# Editing a minibinder for a pyridoxamine 5'-phosphate oxidase family protein

The target is a pyridoxamine 5'-phosphate oxidase family protein from Bacillota.

Target sequence: MLAKLKSILHENSLCVLCTEADGKPYCSLMTYLLMDDLSVLYLVSTRESRKYQNLLTNPRVSVLVDTRQKLGTSATEKIISITFEGLFQPLANSEAQNIKANLVKDHGELTEIFNHPDAVVFAIKLKSFLLLDGPVDSYKGSL

Starting binder sequence: QPAAERREVYALLRQILEEEGVLDQAPPGTNPYLVLLEKAEQDDELFQRLVDALSAYYESLDTSDEDRERAARELRAAARAVLQ

Predicted complex (target, then binder):
């Protein structure tokens, strides 16, 4: 199962980050970076964005990654989705600079957001998952 | 997750900041975690200790009372180190 999660995360680059404040959920489509194992996703936003402001008041998040982006290039006909429970982790300035370099290297399209003076890099520590393989098959676990 | 548990976590940080006098002149609704992060931003070791302590505290809420008390003591220590 963990090898399948790693494969899906490495083959995809977009997630839906779900944040919440004051009882109001909020979803954002985000590019993520997976650097080592399944423990942490790195993302970039602006400090004034609603998603980042929500994270400052409630660090608990849900993250969705799915295979819909790859259906036209893959042999699989089923959509696989993974819902992660996670915790927002702000990054120290030195770590943020290192992660920024890797994000720009791997995702050149993010260069434009990093030119924004309000840009902020942050992490989501992944704690658990629910994998759905089509509409009926499910697998869950801790990370 | 229950909203009361989330408020208790921020209540612990708020209590620490109130005890240290840090919130005496702060606007109402000031986020205590943001205050600590801003004070720690020039010291990577204090910053990382605070982040790790808060994460461990959130993780302990689903374990035992003993684990939660241990994590709360470390969170208090990390927060106080930032405020010194």
């Amino acid at each position: 199962m963990l090898a399948k999660l790693k494969s899906i995360l490495h083959e995809n680059s977009l997630c839906v980050l779900c944040t919440e404040a004051d009882g109001k959920p909020y979803c954002s489509l985000m590019t993520y970076l997976l650097m080592d194992d399944l423990s942490v996703l790195y993302l970039v936003s602006t400090r004034e964005s609603r998603k980042y402001q929500n994270l400052l008041t409630n660090p608990r998040v849900s993250v969705l990654v799915d295979t819909r982006q790859k259906l036209g290039t893959s042999a699989t006909e089923k959509i696989i989705s993974i819902t992660f429970e996670g915790l927002f982790q702000p990054l120290a300035n030195s770590e943020a600079q290192n992660i920024k370099a890797n994000l720009v290297k791997d995702h050149g399209e993010l260069t434009e957001i990093f030119n924004h003076p309000d840009a902020v890099v942050f992490a989501i520590k992944l704690k658990s998952f629910l994998l759905l393989d089509g509409p009926v098959d499910s697998y869950k676990g801790s990370l | 997750q229950p909203a009361a548990e989330r408020r208790e976590v921020y209540a612990l940080l708020r209590q620490i900041l109130e005890e240290e006098g840090v919130l005496d002149q702060a606007p109402p609704g000031t986020n205590p975690y943001l205050v600590l992060l801003e004070k720690a931003e020039q010291d990577d070791e204090l910053f990382q200790r605070l982040v790790d302590a808060l994460s461990a505290y959130y993780e302990s809420l689903d374990t035992s009372d003993e684990d939660r008390e241990r994590a709360a003591r470390e969170l208090r220590a990390a927060a106080r180190a930032v405020l010194q």

Nothing here has been measured: all structures and effects on binding are a model's predictions.

## Helices 2 and 3 around the target's P90 loop

The first mutant is E41V+F47G+S55D. In the starting binder, F47 rests against the target's P90, L91 and A92 loop, while E41 grazes target N93 and S55 grazes target L87 and Q89. Is this mutant predicted to be the better binder?

Prediction: No, it is worse, and the starting sequence remains the working design. The mutant cannot be placed reliably on the target. Losing the phenylalanine ring plausibly leaves the loop uncovered, but the other edits may share the blame.

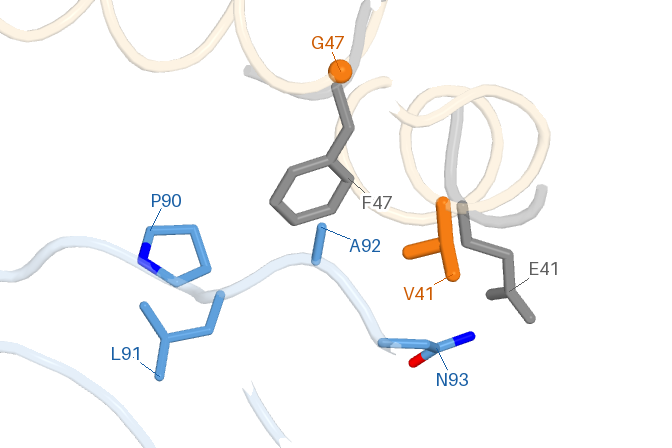
E41V and F47G overlaid on the earlier pose, with old side chains gray, new ones orange, and target P90, L91, A92 and N93 blue. In every panel, a dashed line is a polar contact in that particular model; the text counts only contacts that most of the models share.

Binder D44, in helix 3, hydrogen bonds to target S94. Is D44P expected to compromise recognition of the target?

Prediction: Yes, recognition is compromised, and the edit is dropped. No dependable complex emerges. Proline lacks aspartate's hydrogen-bonding side chain and restricts the backbone, and either may matter in this sequence context.

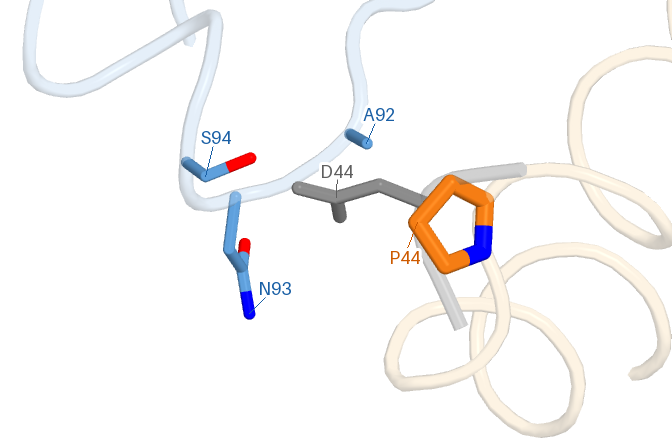
D44P beside target A92, N93 and S94.

Binder L37, in helix 2, lies against target P90. Before L37D goes on an order sheet, is it expected to hurt binding?

Prediction: Yes, binding suffers, so leucine stays. The mutant's position on the target is uncertain. A proline ring offers a nonpolar surface, which probably cannot repay the cost of stripping water from a charged aspartate.

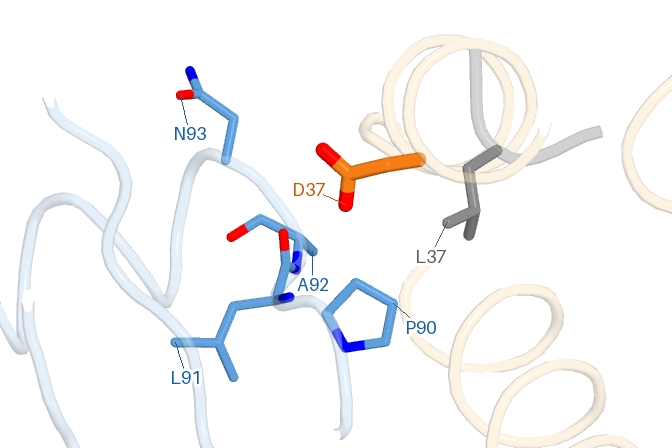
L37D with target P90, L91, A92 and N93.

Binder V51, in helix 3, sits against target Q89 and P90. Would you expect V51F to be a gain or a loss for binding?

Prediction: Seemingly a loss, and valine is retained. The model finds no convincing bound arrangement, perhaps because a phenyl ring needs more room than this site allows.

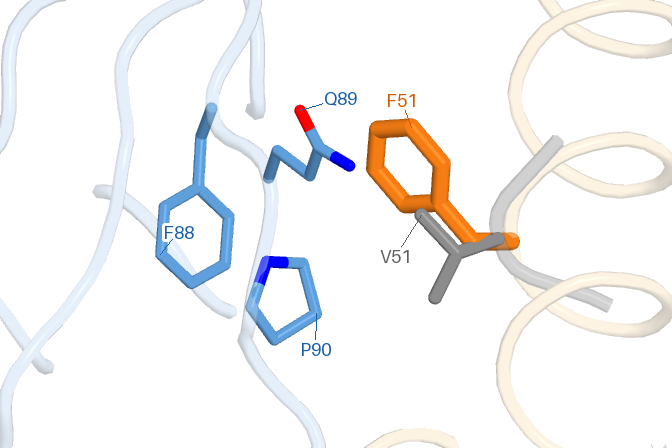
V51F next to target F88, Q89 and P90.

## Binder position 47 and the outlying contacts

N31L+D44H+F47Y alters the binder's loop residue N31, which hydrogen bonds to the backbone of target L56, along with D44 at target S94 and F47 on the target's P90 loop. Does it reduce modelled binding?

Prediction: Yes, it reduces it, and the working design stands. There is no trustworthy pose to inspect. Leucine cannot make asparagine's side-chain hydrogen bond, and tyrosine brings a hydroxyl to a largely nonpolar contact, but these possible costs cannot be separated.

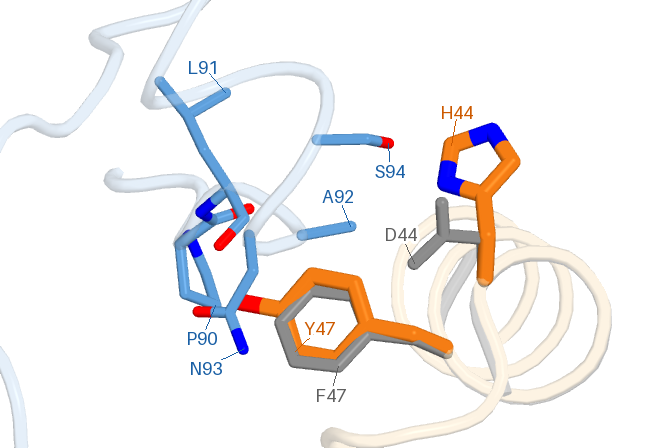
F47Y and D44H superimposed on the earlier pose, with target P90 through S94.

Binder R6, in helix 1, forms a salt bridge with target E20. R6M+N31G+F47I replaces it, together with the binder's partners for target L56 and the P90 loop. Should this combination be avoided?

Prediction: Yes, computed binding drops, and none of the edits is kept. The binding geometry is unresolved. Methionine has no charge, glycine no side chain and isoleucine no flat ring, so several contacts may weaken at once.

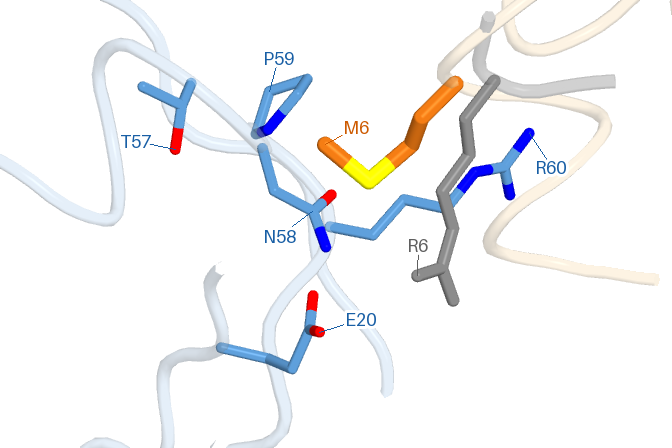
R6M laid onto the earlier pose, near target E20 and T57 through R60.

In Q1K+Y33F+F47V, the binder residues replaced are Q1, which has no lasting target contact, Y33, which brushes target P90, and F47, which covers target P90 through A92. Is this mutant predicted to bind better?

Prediction: No, it binds worse and is set aside. The model cannot settle on a placement. Valine may be too short to cover the loop, although the edit at 47 is not tested alone.

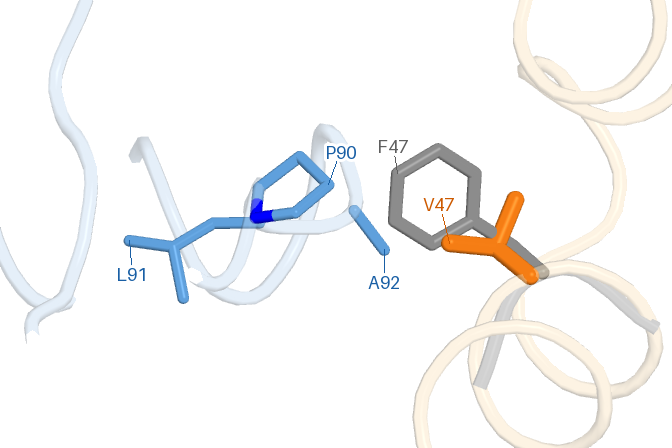
F47V overlaid on the earlier pose, with target P90, L91 and A92.

## Toward the ends of helix 3

Binder Y58, in helix 3, leans on target P59 and R60. Does Y58W compromise predicted recognition of the target?

Prediction: No, recognition improves greatly, and this mutant becomes the working design. W58 keeps both contacts, reaches target N58 and adds a backbone hydrogen bond with target R60. The broader indole ring likely covers more of the proline and the nonpolar stem of the arginine.

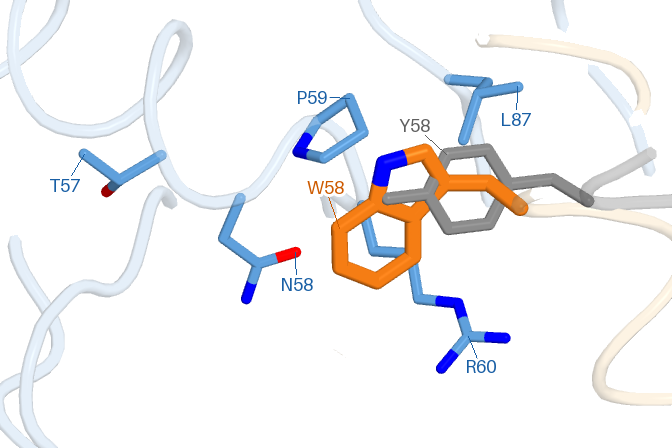
Y58W among target T57, N58, P59, R60 and L87.

Next comes E5M+D44A+E59N. Binder E5 has no regular partner on the target. D44 now touches target A92 as well as bonding to S94, and E59 lies against target L87 while forming a salt bridge with K127. Before ordering this mutant, should we expect it to hurt binding?

Prediction: Yes, binding suffers badly, and the edits are discarded. No credible complex is found. Giving up the salt bridge and the S94 hydrogen bond together is a plausible cause.

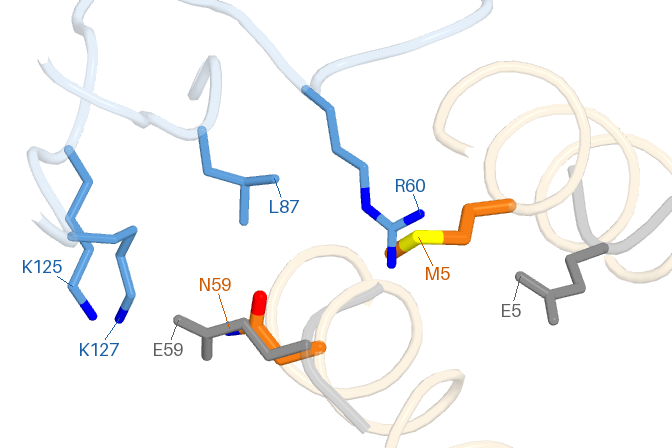
E59N and E5M placed on the earlier pose, with target R60, L87, K125 and K127.

E41D+D44P+F47H+Q48R spans the junction of binder helices 2 and 3. E41 has a backbone hydrogen bond with target N93, D44 meets target A92 and S94, F47 covers the target's P90 loop, and Q48 skims target E95. In your view, is this a predicted gain or loss for binding?

Prediction: Seemingly a gain, and all four edits enter the working design. D41 nestles against target N93 and hydrogen bonds to its backbone, while H47 contacts target L91 and A92. P44 only grazes target S94, R48 finds no consistent partner, and binder S55 loses a hydrogen bond to target Q89.

The closer fit at N93 and the retention of a flat ring at 47 may help, but no single edit can be credited. D44P on its own made the starting design worse, so either its effect depends on context or its companions outweigh it.

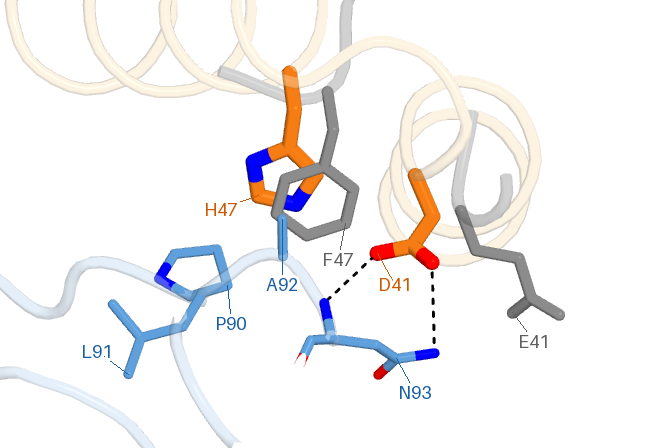
F47H and E41D alongside target P90, L91, A92 and N93.

## Helix 2 and the middle of helix 3

Binder L34, in helix 2, presses against target L56. Does L34A reduce modelled binding?

Prediction: No, it increases it, and A34 is carried forward. Alanine makes only light contact with L56, but binder Y10 gains contact with that residue and a hydrogen bond to the backbone of target T57. Trimming the leucine may give the tyrosine room to settle.

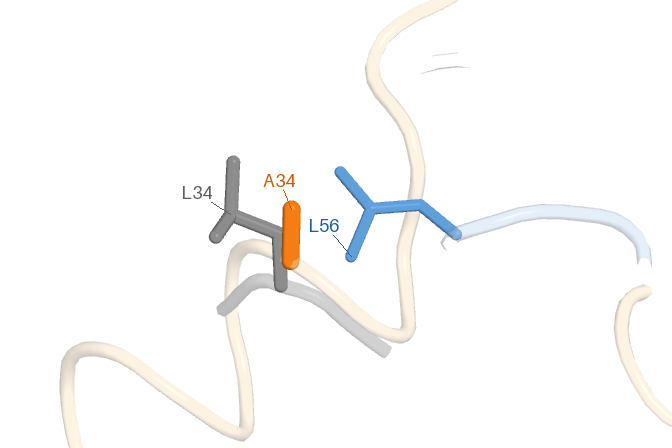
L34A beside target L56.

The neighbouring binder residue, V35, makes no sustained contact with the target. Should V35A be avoided?

Prediction: Yes, expected binding drops, so valine stays. A35 does not engage the target either. Binder Y10 trades its packing against target L56 for a hydrogen bond to that residue's backbone, while binder Y33 and A34 gain contact with target P90 and L56, respectively. These shifts do not readily explain the loss.

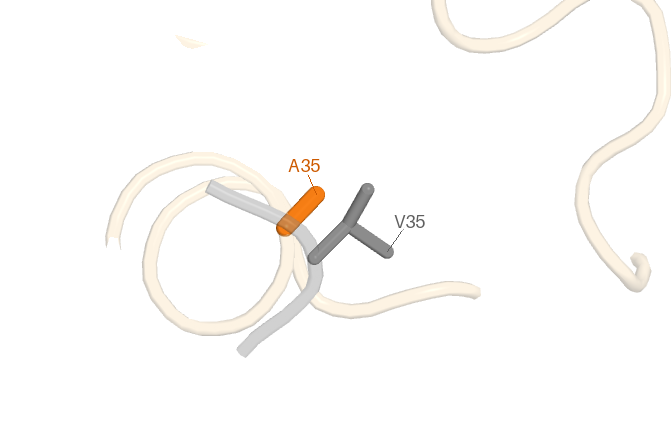
V35A, with no target residue near enough to be drawn.

Binder V51 still rests on target Q89 and P90. Is the V51M mutant predicted to be the better binder?

Prediction: No, it is far worse and is not adopted. Its placement on the target is unreliable. Methionine is flexible, yet it loses as phenylalanine does, suggesting that this site has room only for a compact side chain.

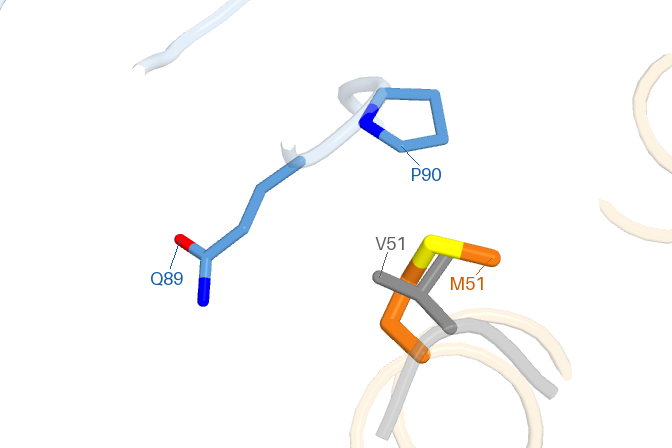
V51M with target Q89 and P90.

## Helix 1 and its neighbours at the interface

Y10S+Y33W+W58N replaces three binder aromatics. Y10 contacts target L56 and T57 and hydrogen bonds to the T57 backbone, Y33 brushes target L56 and P90, and W58 covers target N58 through R60. Is the combination expected to compromise recognition?

Prediction: Yes, severely, and the working design is unchanged. The binder shifts on the target. Its S10 only skims target T57, W33 lies against target L56, and the new asparagine at 58 meets target P59 and bonds to the F88 backbone.

Binder N31 moves from target L56 to Q53 and V51 gains target L91, while L37 loses target P90 and D41 loses its bond to the target N93 backbone. The new contacts probably cannot make up for the rings removed at 10 and 58.

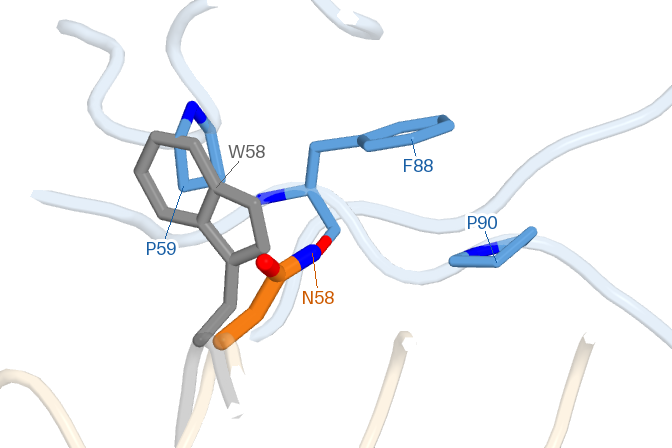
W58N with the old binder overlaid on the new pose, near target P59, F88 and P90.

Y10G changes only the binder tyrosine that meets target L56 and T57. Before it joins an order, would you predict that it hurts binding?

Prediction: Yes, binding suffers, and tyrosine is kept. G10 has no persistent target contact. Binder N31 swaps its bond to the target L56 backbone for one to T57, and Y33 gains contact with target P90. The tyrosine appears both to grip the target and to help position N31.

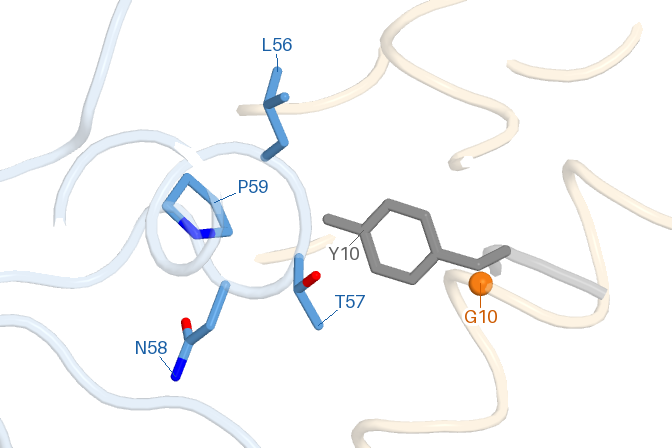
Y10G near target L56, T57, N58 and P59.

Y10R puts a long, charged side chain in place of the same binder ring at target L56 and T57. Would you call it a gain or a loss for computed binding?

Prediction: Seemingly a loss, so Y10 remains. R10 lies against target T57 but lacks the backbone hydrogen bond and the L56 contact. Binder N31 again loses its bond to target L56, and Y33 again gains target P90. Length alone seems a poor substitute for a ring tipped with a hydroxyl.

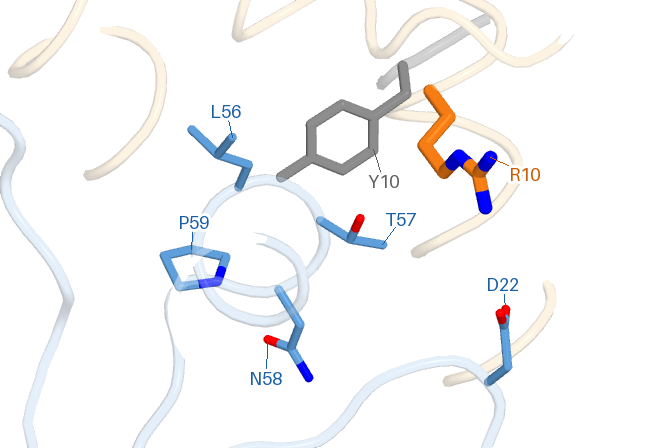
Y10R with target D22 and L56 through P59.

R6H+L37Y+R48E+V51I touches all three binder helices. R6 pairs with target E20, L37 and V51 both meet target P90, V51 also meets Q89, and R48 has no stable partner. Does the combination reduce predicted binding?

Prediction: Yes, it reduces it sharply, and the edits are left behind. No well-defined complex results. Larger residues at 37 and 51 may crowd P90, and the shorter, mostly neutral histidine is unlikely to preserve the salt bridge.

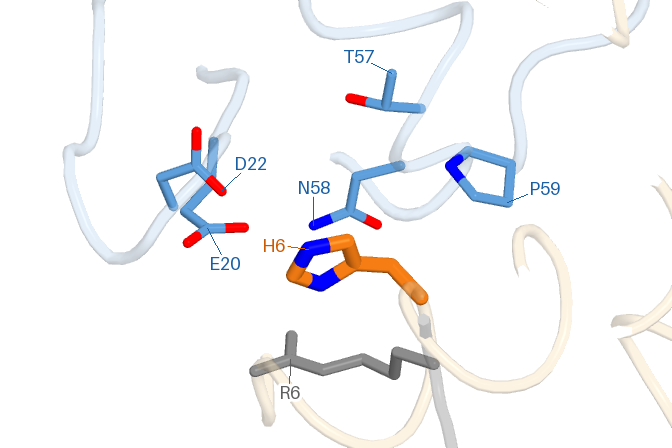
R6H near target E20, D22, T57, N58 and P59.

In A3R+R6Q+S55N, the binder residues replaced are A3, which does not consistently reach the target, R6, the partner of target E20, and S55, which lightly touches target L87, F88 and Q89. Should this mutant be avoided?

Prediction: No, it boosts modelled binding and becomes the working design. R3 takes over the salt bridge with E20, leaving Q6 to graze target R60. N55 rests against L87 and hydrogen bonds to the F88 backbone. Binder Y10 loses its packing with target L56, and D41 loses a hydrogen bond to target N93 but keeps the one to its backbone. Relocating the arginine while extending the reach of position 55 plausibly explains the gain, though neither change is isolated.

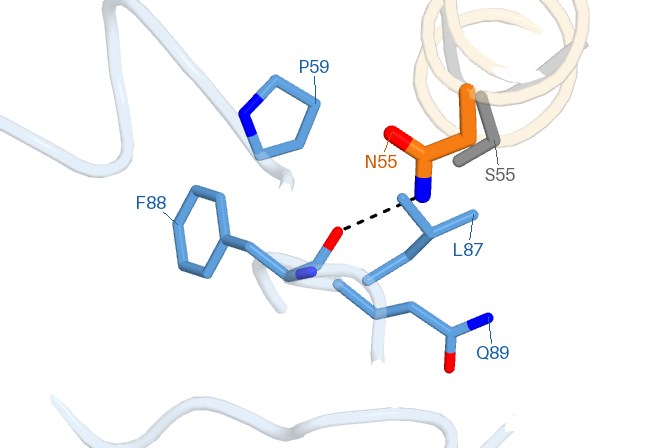
S55N beside target P59, L87, F88 and Q89.

## The whole interface

The best design overall carries A3R+R6Q+L34A+E41D+D44P+F47H+Q48R+S55N+Y58W and is predicted to bind far better than the starting sequence.

Final binder sequence: QPRAEQREVYALLRQILEEEGVLDQAPPGTNPYAVLLEKADQDPELHRRLVDALNAYWESLDTSDEDRERAARELRAAARAVLQ

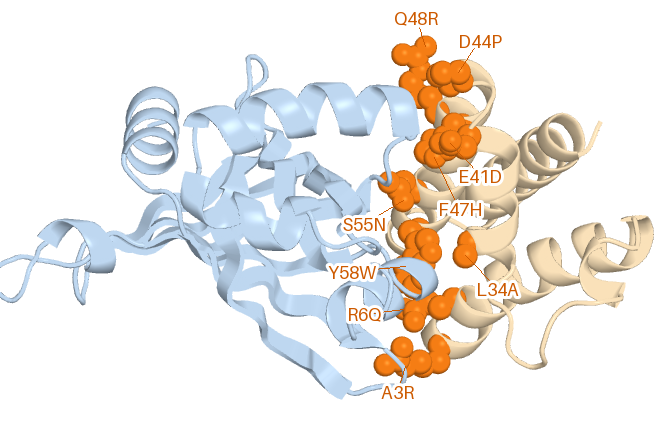
The final complex, with the target pale blue, the binder pale orange and side chains that differ from the start shown as orange spheres.

Around target L56 through R60, the predictions favor aromatic binder residues: tryptophan at 58 to cover the P59 loop, and tyrosine at 10 to bond to the T57 backbone. They also favor a small alanine at 34. Each preference is supported by a single-edit mutant. Binder N31 and Y33 complete this patch at target L56.

At target P90, the predictions favor nonpolar side chains of modest size, leucine at binder position 37 and valine at 51. A flat ring at 47, histidine or phenylalanine, covers the adjoining loop in every working design, although that position changes only alongside others.

The favored polar contacts also rest on combined edits. Binder D41 and N55 hydrogen bond to the target backbone at N93 and F88, while binder R3, E59 and D62 offer opposite charges to target E20, K127 and R60, respectively.

The predictions argue against enlarging binder V51, putting aspartate at 37, replacing Y10 or trimming V35, even though V35 lies outside the contact surface. More tentatively, they discourage leaving target E20 or K127 without a charged partner.